Biochemist: A tryptophan in a loop of our target, an actinomycete xylanase, lies against the first helix of a 63-residue minibinder.

The target sequence is: MAGEERQQQQQQDRRAAATIVTSTGKSGNSVAFTFDDGPDPTHTPAMLDVLKKHGVKAVFCLWGDHVRQYPNLVKRIADEGHVLCNHSMSHSDMGGWSAAQVRSDLEATNALIQQAAPGARIAYFRAPYGSWGQAGDVAEQLGMTPLGWRMDIQDWTPPGAGELARRLRDGITPGAVVLMHDGGGDRSQTVQAVDTVIPEFKANGWSFDLPAGG

The starting binder is: MRKTKKELKNEVVSALDSAYLDVRYQLHLAKKAGIDQGKLDELEAAVRAVFLEEVAKINEVFA

Here is the predicted structure of the unmutated complex.
Amino acid sequence: MAGEERQQQQQQDRRAAATIVTSTGKSGNSVAFTFDDGPDPTHTPAMLDVLKKHGVKAVFCLWGDHVRQYPNLVKRIADEGHVLCNHSMSHSDMGGWSAAQVRSDLEATNALIQQAAPGARIAYFRAPYGSWGQAGDVAEQLGMTPLGWRMDIQDWTPPGAGELARRLRDGITPGAVVLMHDGGGDRSQTVQAVDTVIPEFKANGWSFDLPAGG
Amino acid sequence: MRKTKKELKNEVVSALDSAYLDVRYQLHLAKKAGIDQGKLDELEAAVRAVFLEEVAKINEVFA
Repeated sequence: MAGEERQQQQQQDRRAAATIVTSTGKSGNSVAFTFDDGPDPTHTPAMLDVLKKHGVKAVFCLWGDHVRQYPNLVKRIADEGHVLCNHSMSHSDMGGWSAAQVRSDLEATNALIQQAAPGARIAYFRAPYGSWGQAGDVAEQLGMTPLGWRMDIQDWTPPGAGELARRLRDGITPGAVVLMHDGGGDRSQTVQAVDTVIPEFKANGWSFDLPAGG
Repeated sequence: MRKTKKELKNEVVSALDSAYLDVRYQLHLAKKAGIDQGKLDELEAAVRAVFLEEVAKINEVFA
């Protein structure tokens, strides 16, 4: 995991100057919450409940395979005002794939998302493992903004809800796009940490915004 | 504490998703280490087919 994250950061850094978004683009205390790997039948509804409770909108980056399994949750994400993001069909490392292979995967994933939430905009694409290869260019050709992150709380380990809340408090910076997960395993600690920090951030003058572009 | 049928199904699916993501992560590390990408892509596709089949069986059992 540590080596993957270092490579993901290097790949993201190489492309951020041209196309990869890591910020809300707003001045001041602005943050974007983003969640990879859903929908998940347990954790996605729990996260949606937390976000609704606090009046926050977020980005959800979905696997096509999970979209196929839980189309009603995809519709719920869209209906509750959140923004959809393509996270590939099955979370493959596509960094070495041809442009045609990447395009086929992203188009098939988008088709499933559109079927589940007709008319909803799929605003972003985030490459699994930050392994962009040709996927940033292909995403842009398909009308999606390549989405990275400024801050990764590594909620997948998981370290405990209190530690996740601490990482959020200590790590956010003005405009940060925050990488978290609502699928791919037990994300109950992530749900709890998000529920804890949102009112604290609001009390300290933070706004919850969407990433730039989209 | 008694769990509902839906809760039990969701726990099984969550455990399967976690295991599947772990396998995909190890395949990603193997690609980074220079193991034949084409063969690893084939293996990943086979693992995905099994995962999708097992999800369908779980949904059927808990229907």

Structural biologist: That is the target's Trp63, covered by binder Tyr20, Leu21 and Arg24. The binder's second helix reaches target Asp65, Ser92 and Gly96. All structures and outcomes here are model predictions, so experiments might show something different.

Biochemist: Binder Ser18 grazes target Gly184 and Gly185, binder Leu21 rests on target Trp63, His91 and Gly184, and binder Arg48 forms a salt bridge with target Asp65. Does Ser18Gln + Leu21Thr + Arg48Tyr help, hurt or do neither?

Structural biologist: It hurts predicted binding badly, so the start remains the incumbent, our best so far. No reliable bound arrangement emerges. Shrinking a hydrophobic contact and removing a charge pair could both cost something, but their effects cannot be separated.

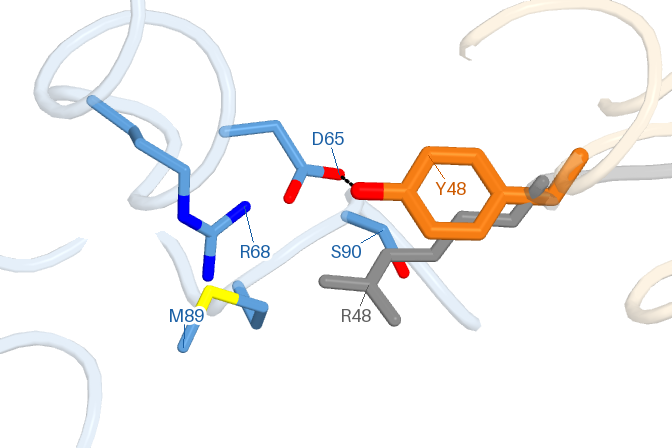
Arg48Tyr is shown with the old side chain in gray, the new in orange, and target Asp65, Arg68, Met89 and Ser90 in blue. Each close-up shows one of several predicted models, with close polar atoms joined by dashes; the discussion ignores those that don't recur across predictions.

Biochemist: Val13, on the binder's first helix, just brushes target Tyr70. How does Val13Leu alter recognition?

Structural biologist: Predicted recognition improves, and this variant becomes the incumbent. Leucine still only brushes the tyrosine, while binder Glu44 eases away from target Ser92, so the contacts don't explain the gain.

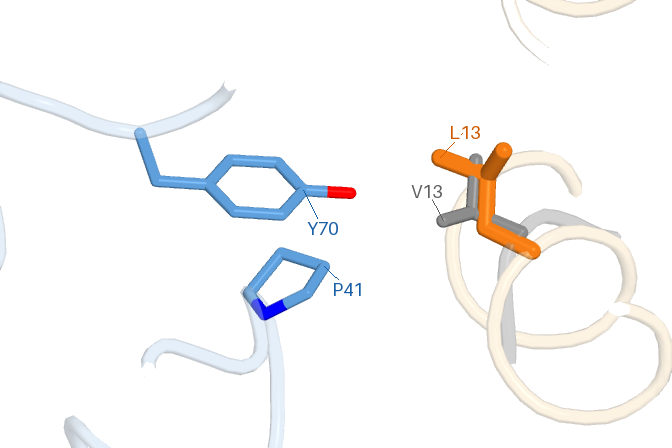
Val13Leu is shown with target Pro41 and Tyr70.

Biochemist: Binder Ser18 skims the two target glycines, while second-helix Asp41 lightly meets target Trp97, and binder Glu44 hardly reaches target Ser92 and Asp93. Does Ser18Gln + Asp41Asn + Glu44Asn do anything to binding at all?

Structural biologist: Yes, it is predicted to strengthen it, and all three replacements carry forward. Binder Gln18 settles against target Gly185, the new Asn41 remains marginal, and the new Asn44 has no steady partner. Binder Lys31 trades its hydrogen bond to the backbone of target Asp93 for a salt bridge with that residue. Shedding negative charge near this aspartate may help, though no replacement is isolated.

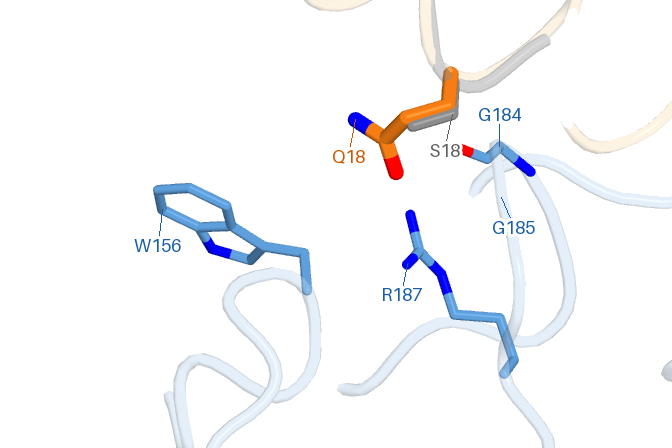
Ser18Gln is shown with target Trp156, Gly184, Gly185 and Arg187.

Biochemist: Arg24, on the binder's first helix, now hydrogen-bonds to target Ser92. Following Arg24Met, how does the binder compare with the incumbent?

Structural biologist: It is predicted to bind far worse, so arginine stays. The variant cannot be placed on the target with confidence. Methionine is long but uncharged and donates no side-chain hydrogen bond, suggesting that bulk alone is insufficient beside this polar loop.

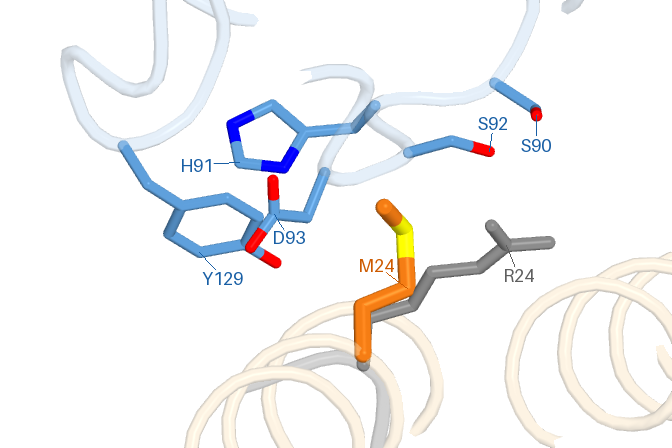
Arg24Met is overlaid on the earlier design's pose, with target Ser90, His91, Ser92, Asp93 and Tyr129.

Biochemist: Binder Leu13 makes only glancing contact with target Tyr70. Should I prioritize Leu13Lys when choosing binders to make?

Structural biologist: Yes, expected binding rises, making this the incumbent. Lysine hydrogen-bonds to that tyrosine, probably because it offers the reach and polar tip that valine and leucine both lack.

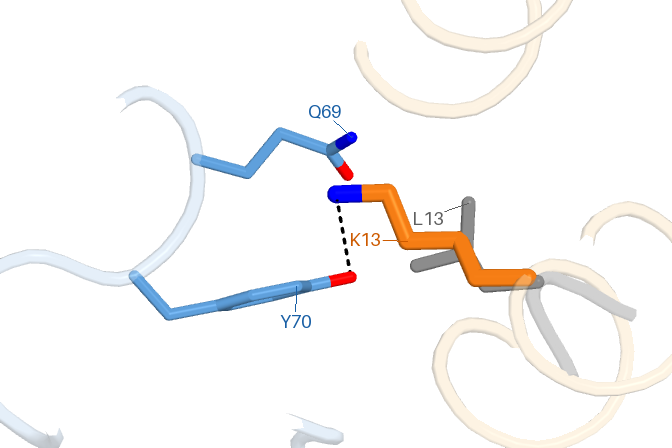
Leu13Lys is shown with target Gln69 and Tyr70.

Biochemist: Binder Ser14 hydrogen-bonds to target Asp40, binder Gln18 lies against target Gly185, and binder Arg24 hydrogen-bonds to target Ser90 and Ser92. How do you rate Ser14His + Gln18Tyr + Arg24Ser?

Structural biologist: It hurts greatly in the prediction and is set aside. The histidine only skims target Asp40 and His43, and the tyrosine target Gly184. The new serine hydrogen-bonds to target Tyr129 and the backbone of target His91, and contacts appear elsewhere too. These apparently fail to make up for the original interactions, though no single replacement can be blamed.

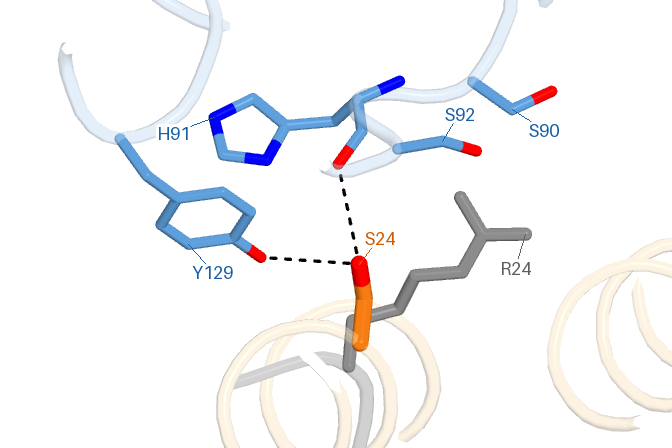
Arg24Ser is shown with target Ser90, His91, Ser92 and Tyr129.

Biochemist: With Lys13 in the binder, and its Arg24 bonding to target Ser90 and Ser92, how does Arg24Met alter recognition?

Structural biologist: Modelled recognition worsens sharply, and the incumbent stands. Again there is no dependable pose, which supports the inference that this position needs a charged, hydrogen-bonding tip.

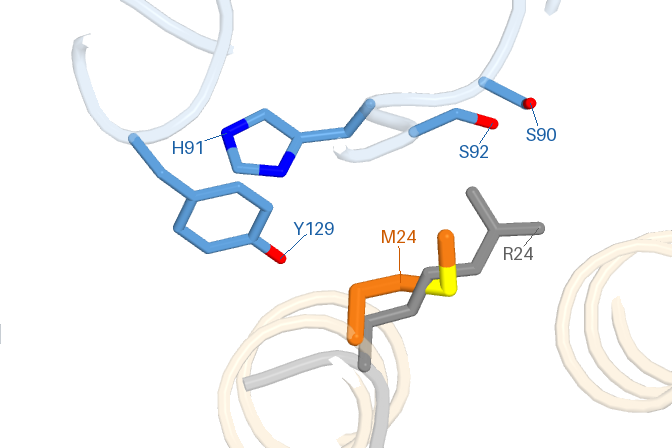
Arg24Met is superimposed on the earlier design's pose, with target Ser90, His91, Ser92 and Tyr129.

Biochemist: Binder Arg24 holds those serines, binder Lys31 pairs with target Asp93, and binder Asn41 scarcely meets target Trp97. Does Arg24Lys + Lys31Leu + Asn41Phe do anything to binding?

Structural biologist: Yes, computed binding strengthens, and all three enter the incumbent. Binder Lys24 hydrogen-bonds to target Ser92, binder Leu31 leans on target Asp93 without the salt bridge, and binder Phe41 lies against target Trp97 and Gln101. The ring may supply useful packing while lysine preserves arginine's charge, but the credit belongs to the set.

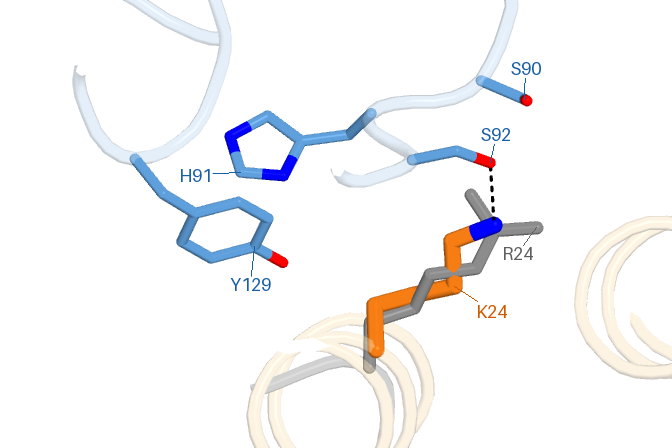
Arg24Lys is shown with target Ser90, His91, Ser92 and Tyr129.

Biochemist: Binder Asn10 rests on target Pro41, binder Ser14 now grazes target Asp40, His43 and Gly185, and binder Phe41 has that new packing. After Asn10Phe + Ser14Tyr + Phe41Asn, how does the binder compare?

Structural biologist: It is predicted to bind much worse than the incumbent, which stays. Binder Tyr14 packs and hydrogen-bonds with target Asp40 and His43, and binder Asn41 hydrogen-bonds to target Trp97, but binder Phe10 merely brushes target Thr42. Packing lost at binder positions 10 and 41 may outweigh the added bonds.

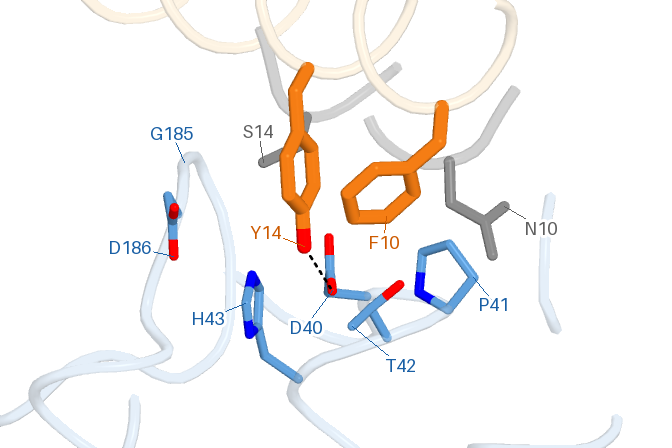
Ser14Tyr and Asn10Phe are shown with target Asp40, Pro41, Thr42, His43, Gly185 and Asp186.

Biochemist: Given that binder Phe41 sits against target Trp97 and Gln101, should I prioritize Phe41Arg?

Structural biologist: There is no particular reason to, since predicted binding is about the same, and phenylalanine stays. Arginine covers the same two residues, with added contacts elsewhere to target Gln69 and Trp63. Having enough size to reach may matter more here than being aromatic.

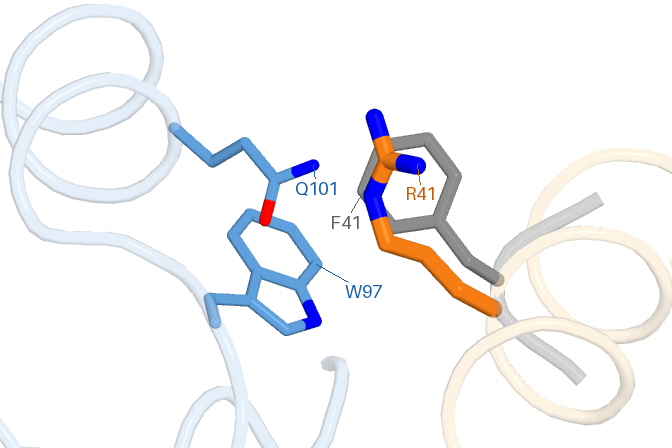
Phe41Arg is shown with target Trp97 and Gln101.

Biochemist: Gln37, on the binder's second helix, rests against target Gly96. Is Gln37Met helpful, harmful or neutral?

Structural biologist: Neutral, as modelled, so the incumbent keeps glutamine. Methionine rests on the same glycine, suggesting that a side chain of similar length serves with or without an amide.

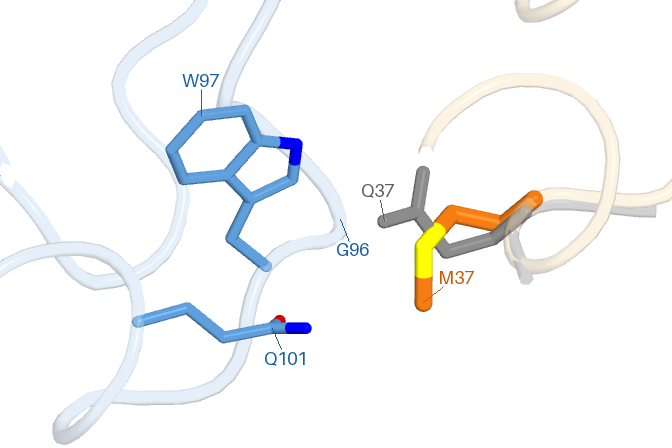
Gln37Met is shown with target Gly96, Trp97 and Gln101.

Biochemist: Further along that helix, binder Arg48 pairs with target Asp65 and touches target Ser90, close to the like charge of target Arg68. How does Arg48Lys alter recognition?

Structural biologist: Predicted recognition worsens, and arginine is retained. Lysine touches and hydrogen-bonds to target Ser90, but the salt bridge is gone. Arginine's longer reach and broad charged end probably engage the aspartate in a way that charge alone cannot ensure.

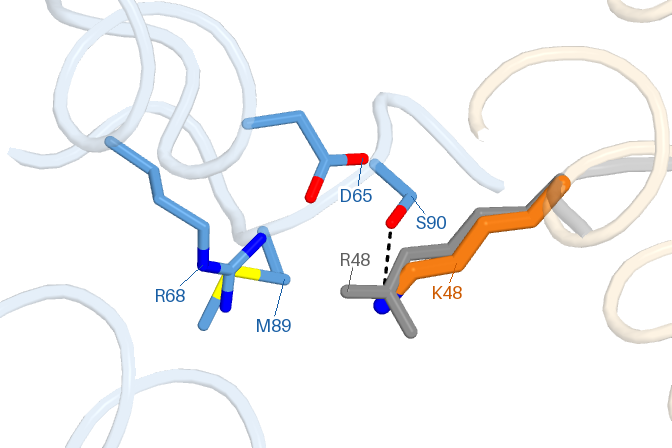
Arg48Lys is shown with target Asp65, Arg68, Met89 and Ser90.

Biochemist: Binder Leu21 nestles among target Trp63, His91 and Gly184. Binder His28 hydrogen-bonds to target Asp93 and leans on target Tyr129, while binder Phe51 skims target Trp63 and Gln69. Does Leu21Phe + His28Glu + Phe51Arg affect binding at all?

Structural biologist: Yes, it severely weakens computed binding, and nothing carries forward. No trustworthy pose is available to inspect. Phenylalanine might crowd the leucine's niche, or glutamate might repel target Asp93, but neither idea is tested alone.

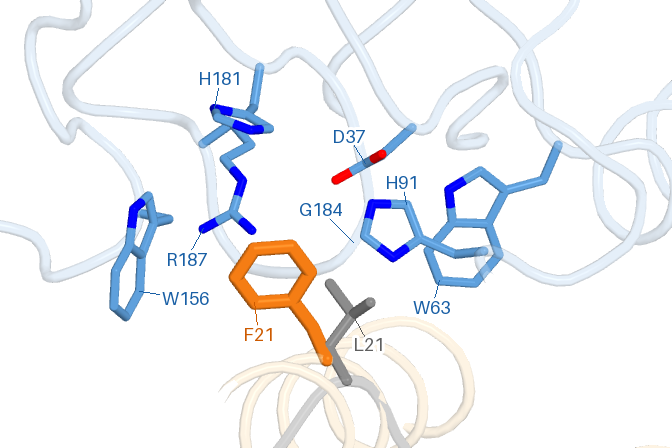
Leu21Phe is shown with target Asp37, Trp63, His91, Trp156, His181, Gly184 and Arg187.

Biochemist: Binder Ser14 sits lightly by target Asp40, binder Gln18 grazes target Trp156, Gly184, Gly185 and Arg187, and binder Lys24 bonds to target Ser92. How does Ser14Asp + Gln18Asp + Lys24Arg compare with the incumbent?

Structural biologist: It is expected to bind far worse and is dropped. Its placement on the target is uncertain. Arginine serves at binder position 24 in earlier incumbents, so suspicion falls on the new aspartates, perhaps through repulsion from target Asp40.

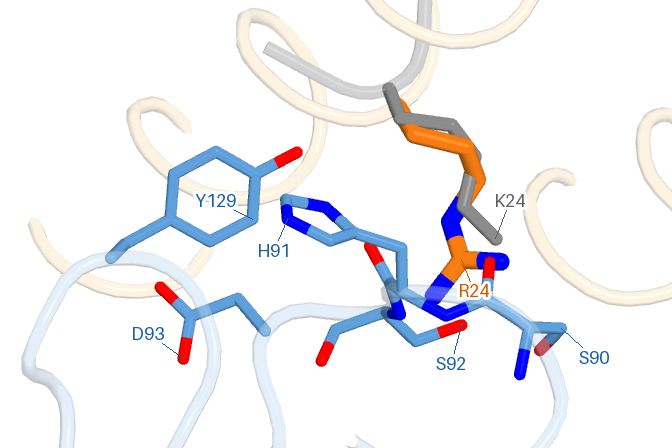
Lys24Arg is overlaid on the earlier design's pose, with target Ser90, His91, Ser92, Asp93 and Tyr129.

Biochemist: Asp17, on the binder's first helix, hydrogen-bonds to target His66 and touches target Gly184, near the like charge of target Asp40. Should I prioritize Asp17Tyr?

Structural biologist: No, predicted binding falls steeply, and the incumbent holds. No convincing complex emerges. Any relief from repulsion seems outweighed by losing the histidine bond or by forcing a large ring into a small space.

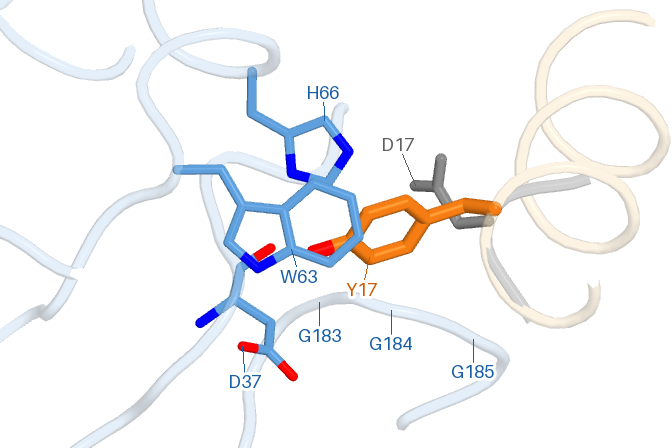
Asp17Tyr is superimposed on the earlier design's pose, with target Asp37, Trp63, His66, Gly183, Gly184 and Gly185.

Biochemist: Which design comes out best overall?

Structural biologist: The one carrying Val13Lys + Ser18Gln + Arg24Lys + Lys31Leu + Asp41Phe + Glu44Asn relative to the start. It is predicted to bind far better than the start, with a confidently modelled interface.

Its sequence is: MRKTKKELKNEVKSALDQAYLDVKYQLHLALKAGIDQGKLFELNAAVRAVFLEEVAKINEVFA

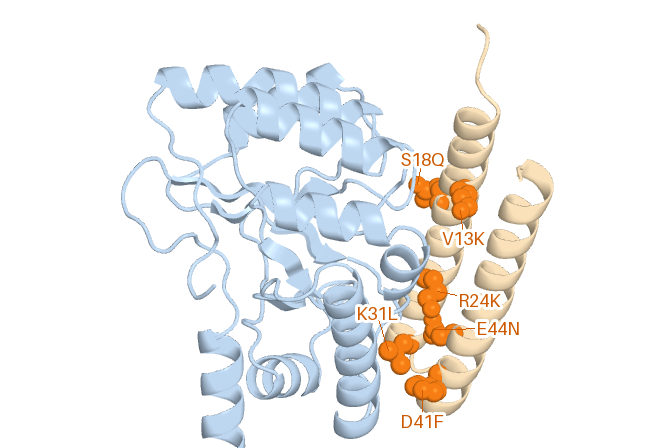
The final complex is shown with the target in pale blue, the binder in pale orange, and side chains differing from the start as orange spheres.

Biochemist: So what does this target want from a binder?

Structural biologist: The predictions favor a first helix whose Tyr20 and Leu21 cover target Trp63, and whose Tyr25 and His28 meet target Tyr129. Around these, they favor well-placed polar groups: binder Lys13 for target Tyr70, binder Asp17 for target His66, and a long, positive side chain at binder position 24 for target Ser92. On the second helix, they favor arginine at 48 for target Asp65 and a large residue, phenylalanine or arginine, at 41 for target Trp97, while 37 accepts glutamine or methionine.

In the binder, they disfavor methionine at 24, tyrosine at 17 and lysine at 48. Less certainly, because those replacements come in groups, they also argue against resizing Leu21 or placing new acidic side chains near target Asp40 and Asp93.